A nanobody against a Morganellaceae HEPN domain

The binder covers a mostly helical surface of a HEPN domain-containing protein from Morganellaceae. The patch is rich in charged side chains, especially acidic ones, with a few hydrophobic residues among them and a short loop at one edge.

Target sequence: MSILPREYLDSAKEMIDQNADEIVFRNCISRSYYGLYHSICAFLKHCPPTTHEGVITYLMSPSERKKENIDQMLLISLGAVLKQQKIKRHRADYDLLADVDFNDADTSILASEKIIDKMSSNQSKSNLQPSL

Starting nanobody: QVQLVESGGGLVQAGGSLRLSCAASRRRLRYFSVAWFRQAPGKEREFVAKIRALDGSTTYGDSVKGRFTISRDNAEYLVYLQMDSLKPEDTAVYYCAAAYSSSVGISESDFKYWGQGTQVTVSS

Every structure and outcome here is computed, with no affinity measurement behind it. Residues are numbered sequentially along each chain, not by an antibody scheme. Each step makes replacements in the binder and is compared with the working design, the best so far, which begins as the starting nanobody.

1. Could you help me understand how R26D with S101D affects recognition of the target? Predicted recognition suffers, so the starting design stays. In CDR1, R26 packs against target D17 and forms a salt bridge with it, while S101 in CDR3 only grazes target R6. The variant has no reliable pose, possibly because an aspartate at 26 turns attraction into repulsion.

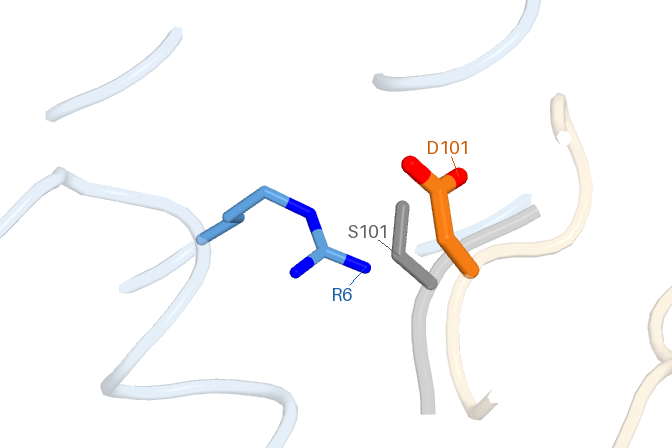
S101D beside target R6, with the old side chain gray, the new one orange and target residues blue, as in all the close-ups. Here and below, any dashes link polar atoms that lie close in one sampled model; the text counts only contacts that most of the models share.

2. Should I prioritize Y100L with S102R when choosing binders to make? No, predicted binding falls. In CDR3, Y100 lies against target D10, K13 and E14, hydrogen-bonding to E14 and, through its backbone, to K13. S102 hydrogen-bonds to target D117. Leucine lacks the hydroxyl and arginine needs more room than serine, but without a dependable pose neither can be blamed.

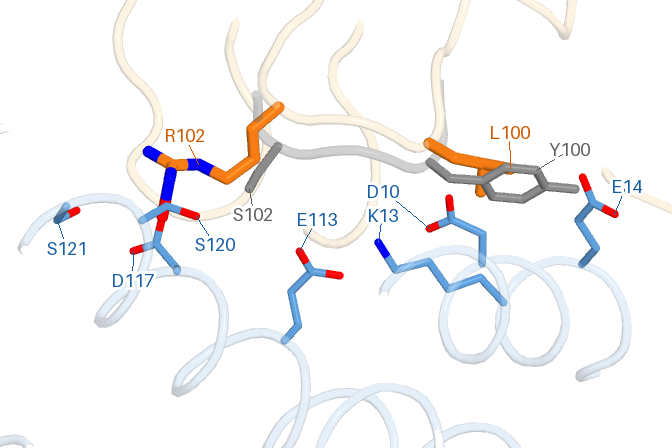
Y100L and S102R with target D10, K13, E14, E113, D117, S120 and S121.

3. Does S101D with K112D strengthen the binder's hold? No, the modelled hold weakens, and the binder finds no clear placement. S101 makes little contact, but K112 in CDR3 forms a salt bridge with target E14. An aspartate there would plausibly be repelled by that glutamate.

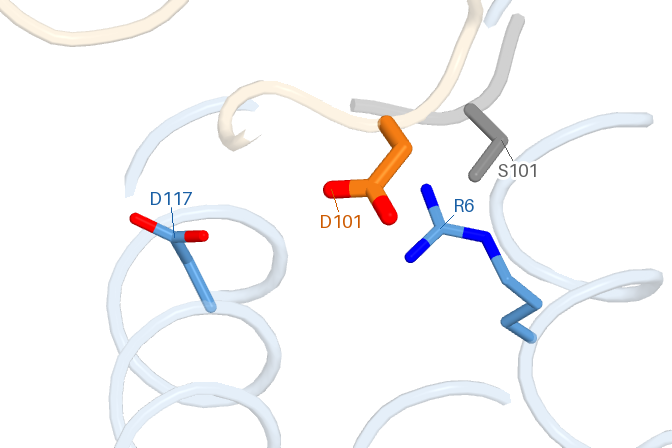
S101D with target R6 and D117.

4. What do Y31W and Y100F together do to recognition? It is predicted to suffer. Y31 in CDR1 nestles among target K13, I16, D106, I109 and L110, hydrogen-bonding to D106 and, through its backbone, to K13. Both replacements keep an aromatic ring but remove a hydroxyl, and tryptophan adds bulk. No trustworthy pose remains to show which change matters.

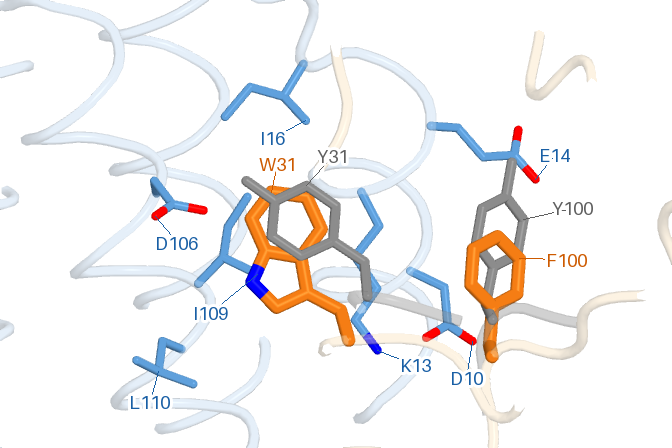
Y31W and Y100F with target D10, K13, E14, I16, D106, I109 and L110.

5. Is Y31D with S101Y worth prioritizing? No, expected binding drops, and the model cannot place the binder with confidence. Aspartate removes the ring that covers target I109 and L110 and would bring a negative charge near target D106. That seems a likely cost, though the bulky tyrosine at 101 may contribute.

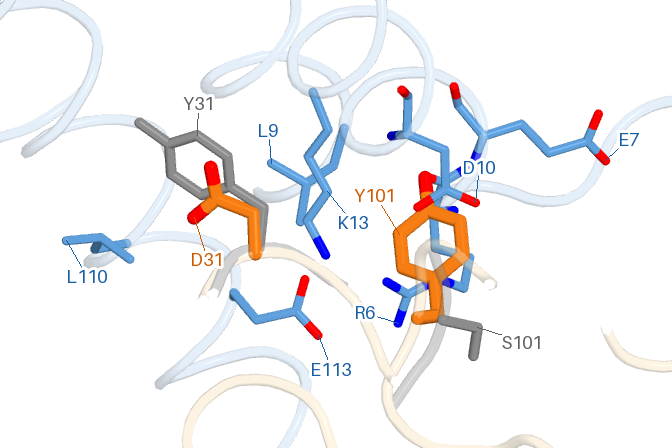
Y31D and S101Y laid onto the earlier design's pose, near target R6, D10, K13, L110 and E113.

6. Do R27K and S101K tighten the grip on the target? No, the computed grip loosens. R27 in CDR1 hydrogen-bonds to the backbone of target E14 and I16. Lysine keeps the charge but lacks arginine's broad, flat hydrogen-bonding group, and the lysine at 101 could meet like charge at target R6. With no settled pose, both explanations are tentative.

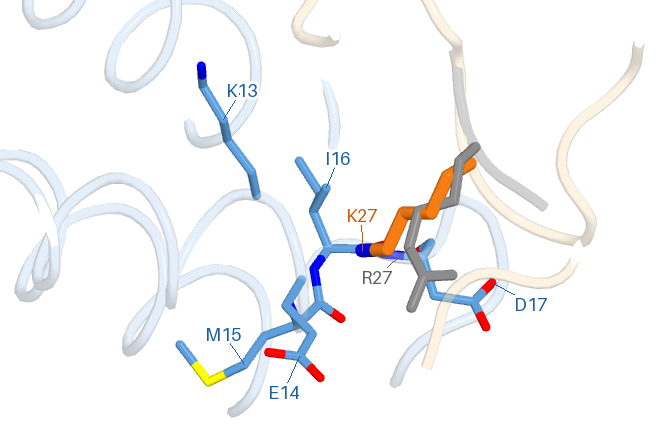
R27K laid onto the earlier design's pose, beside target K13, E14, M15, I16 and D17.

7. How does recognition respond to Y31W with R52Y? It suffers in the prediction. R52 in CDR2 only brushes target D117, though tyrosine would remove a positive charge near that acid. As in step 4, a variant with tryptophan at 31 has no convincing pose, hinting that the larger ring fits poorly.

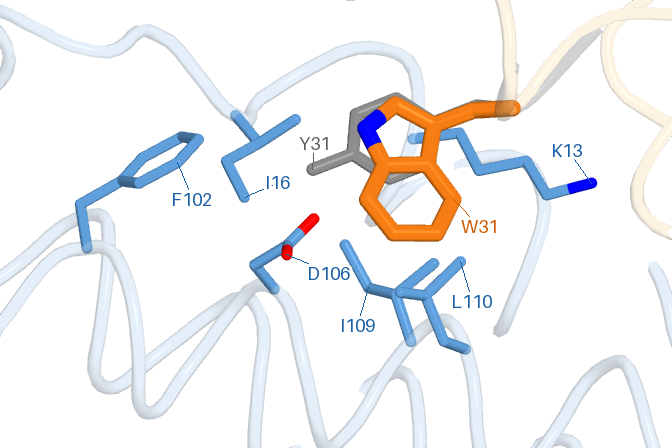
Y31W laid onto the earlier design's pose, among target K13, I16, F102, D106, I109 and L110.

8. Should R28F with Y31D be high on my list? No, binding is predicted to fall. Both original CDR1 residues engage target D106, R28 by a salt bridge and Y31 by a hydrogen bond. The variant gives up both side chains along with the tyrosine's packing, which may be why its position on the target is uncertain.

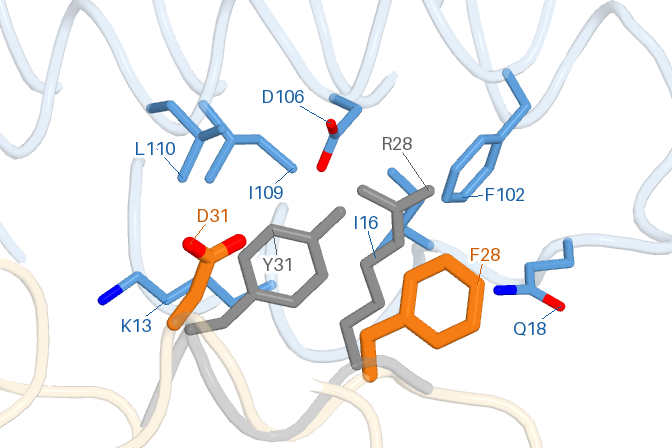
Y31D and R28F laid onto the earlier design's pose, near target K13, I16, F102, D106, I109 and L110.

9. Does F32L with Y100R strengthen binding? No, modelled binding is weaker, and no reliable pose emerges. F32 in CDR1 has no lasting contact with the target, so any effect there is probably indirect. Arginine at 100 might seem to suit target D10 and E14, but it would also lie against the positive target K13.

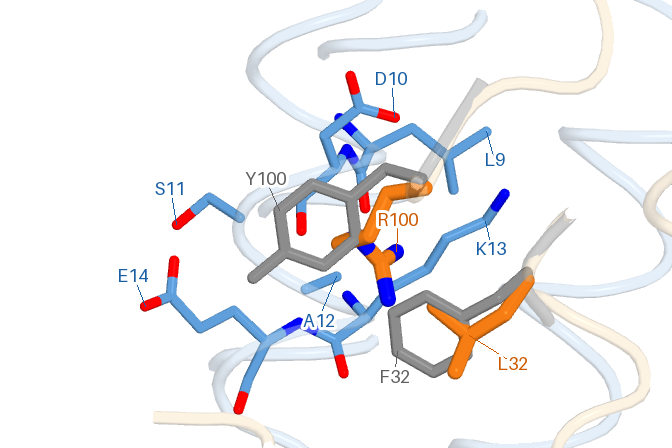
Y100R and F32L laid onto the earlier design's pose, with target residues L9 through E14.

10. What is the effect of Y31N with S101N on recognition? Computed recognition declines, so the starting design remains the working design. Asparagine can hydrogen-bond and carries no charge, yet the binder's placement is unclear. This suggests that position 31 needs the ring's packing against target I109 and L110, although the replacement at 101 clouds the reading.

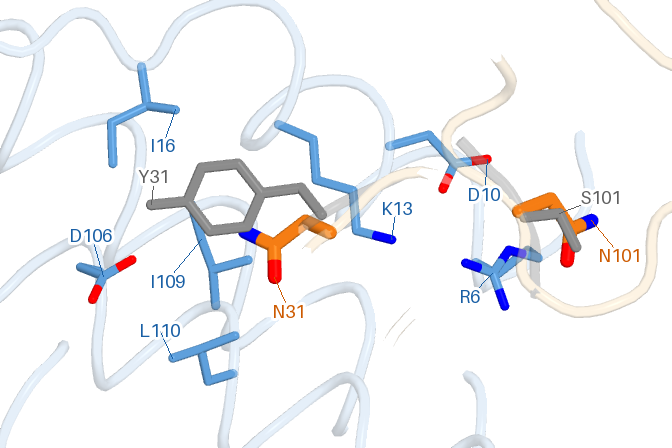
Y31N and S101N laid onto the earlier design's pose, near target R6, D10, K13, I16, D106, I109 and L110.

11. Should I prioritize R28P with Y100L? Yes, predicted binding rises, and this becomes the working design. Position 28 trades its salt bridge with target D106 for proline packing against target F102. L100 loses the hydrogen bond to target E14 but still packs on target D10, K13 and E14 and keeps the backbone bond to K13. Binder R26 gains a backbone-to-backbone hydrogen bond with target Q18. Proline may steady CDR1 while covering a hydrophobic spot, but neither replacement is tested alone, and Y100L fared differently with its partner in step 2.

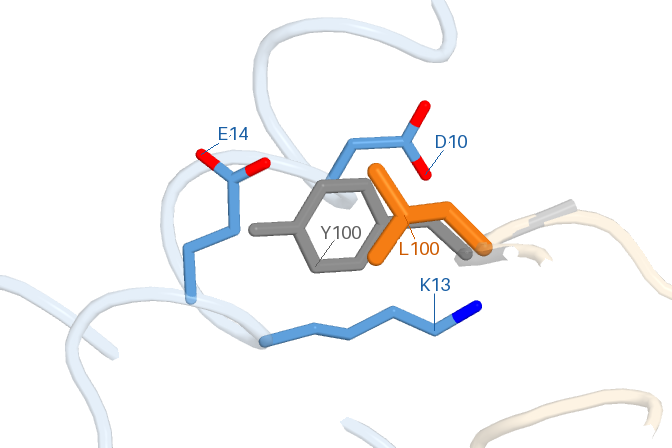
Y100L against target D10, K13 and E14.

12. Do S103N and S107R strengthen the hold? No, predicted binding stays roughly where it was, and neither is kept. In CDR3, S103 just grazes target S120, whereas the longer asparagine hydrogen-bonds to target D117. Position 107 makes no steady contact before or after. The new bond may do little more than replace bonds to water.

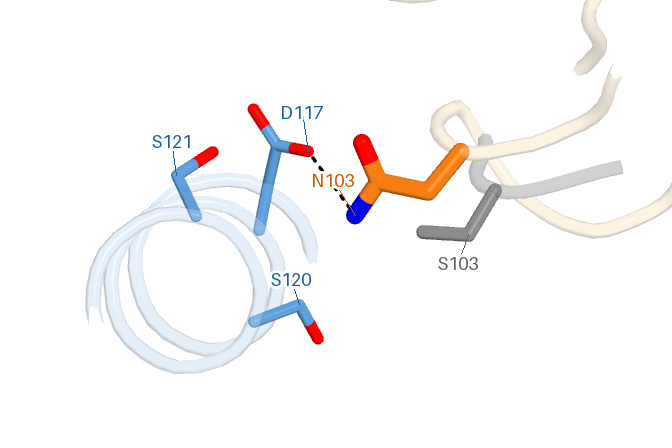
S103N with target D117, S120 and S121.

13. Could you explain the effect of P28R with L100R on recognition? Predicted recognition suffers badly, and no dependable pose remains. The variant gives up the proline that packs on target F102 and the leucine that lies across target D10, K13 and E14. It amounts to the starting nanobody with only Y100R, which supports the idea that arginine sits poorly beside target K13.

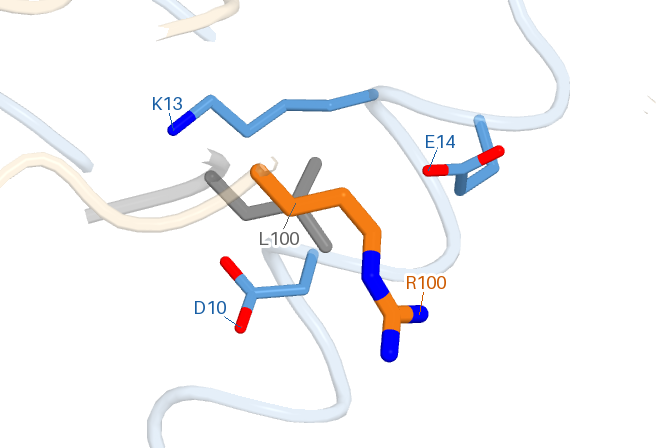
L100R with target D10, K13 and E14.

14. Does Y31D with Y113S deserve priority? No, expected binding falls sharply. Y31 packs on target K13, D106, I109 and L110, and Y113 in CDR3 hydrogen-bonds to target E14. The short replacements probably cannot reach the same partners, and aspartate at 31 again coincides with an unresolved pose.

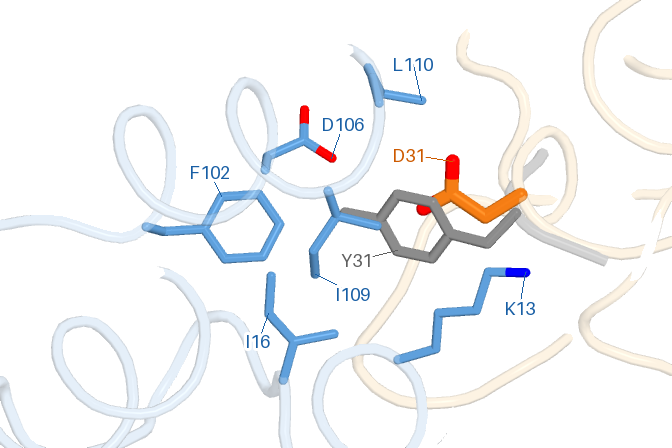
Y31D laid onto the earlier design's pose, among target K13, I16, F102, D106, I109 and L110.

15. Does F32D with S107R strengthen the binder's hold? Yes, greatly in the prediction, and both join the working design. F32 only skims target K13, and neither new residue makes steady contact. Elsewhere, binder Q1 gains a backbone-to-backbone hydrogen bond with target E14, R27 packs on target F102, and R30 packs on target D106. R27 loses its bond to the E14 backbone, and Y31 stops packing on D106. Direct contacts at the replaced positions do not explain the gain, but CDR1 may be settling differently. Since S107R accompanied little change in step 12, F32D is the likelier cause, though it is not isolated.

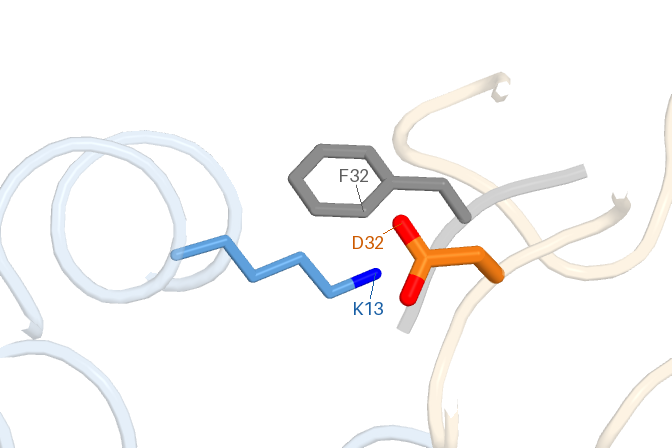
F32D near target K13.

16. How do S101E and Y113K affect recognition? Modelled recognition suffers greatly, so both are dropped. S101 lightly touches target R6, K13 and E113, while the glutamate packs and forms a salt bridge with R6 but also approaches the like charge of target D10. Binder K113 replaces a hydrogen bond to target E14 with a salt bridge. Y31 regains packing on target D106 but loses it on target E113, and the contacts of Q1 with target E14 and R27 with target F102 disappear. Repulsion and these losses may outweigh the new salt bridges.

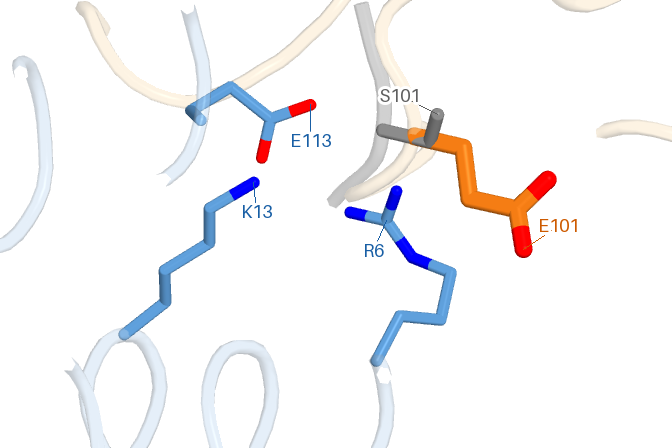
S101E with target R6, K13 and E113.

17. Should I prioritize D32F with S101H? No, predicted binding falls steeply. Histidine packs against target R6 and hydrogen-bonds to it, and the restored F32 again grazes target K13. Binder R27 bonds to the backbone of target E14 and I16, and Y31 packs on I16, but the contacts that Q1, R27 and R30 gained in step 15 vanish. That reversal fits the idea that D32 shapes CDR1, although histidine may share the blame.

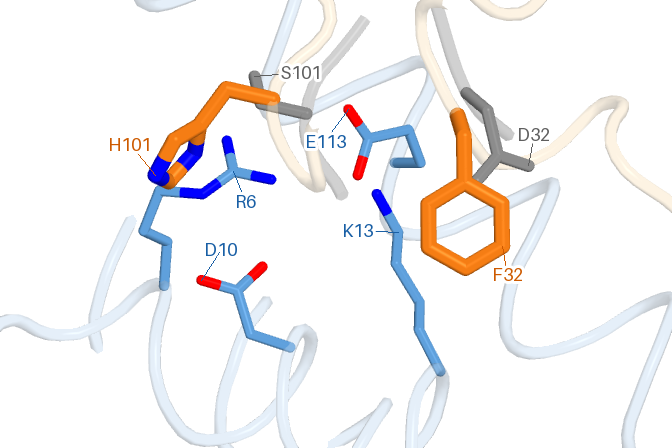
S101H and D32F with target R6, D10, K13 and E113.

18. Do R26E and Y31K strengthen the hold? No, it is predicted to be far weaker, with no credible pose. R26 packs on target D17 and bonds backbone to backbone with target Q18, and glutamate would put like charge beside D17. Lysine at 31 could pair with target D106, but is probably a poor substitute for a ring resting on target K13, I109, L110 and E113.

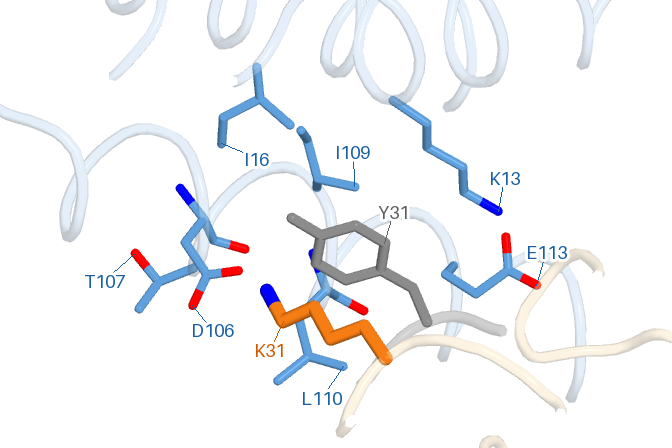
Y31K laid onto the earlier design's pose, near target K13, I16, D106, I109, L110 and E113.

The best design overall comes from step 15 and carries R28P, F32D, Y100L and S107R. It is predicted to bind far better than the start, with moderate confidence in the modelled interface.

Final nanobody: QVQLVESGGGLVQAGGSLRLSCAASRRPLRYDSVAWFRQAPGKEREFVAKIRALDGSTTYGDSVKGRFTISRDNAEYLVYLQMDSLKPEDTAVYYCAAALSSSVGIRESDFKYWGQGTQVTVSS

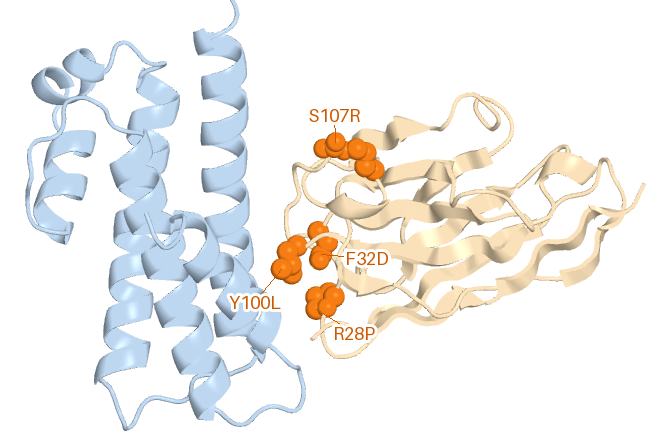
The whole final complex, with the target pale blue, the binder pale orange and side chains that differ from the start as orange spheres.

Because the replacements come in pairs, the lessons for single positions are inferences. The predictions favor keeping tyrosine at binder position 31, where it covers target K13, I109, L110 and E113 and hydrogen-bonds to target D106. They favor proline at 28 with leucine at 100, giving nonpolar packing against target F102 and against target D10 and K13. Aspartate at 32, in place of an aromatic ring, appears to help indirectly, while arginine at 107 has no clear role.

Around this core, the favored design meets the target's acids with positive or hydrogen-bonding side chains. Binder R30 pairs with target D106, R52 and S103 with target D117, K112 and Y113 with target E14, and S102 with target E113. Binder R26 rests on target D17, R27 on target I16 and F102, and L54 on target E113, K114 and D117, while framework Y77 holds target Q18.

The predictions argue against acids at binder positions 26 and 112, arginine at 100, and substitutes for Y31. They also favor leaving serine at 101, since every variant that changes it fares worse, even when it gains a salt bridge or hydrogen bond to target R6.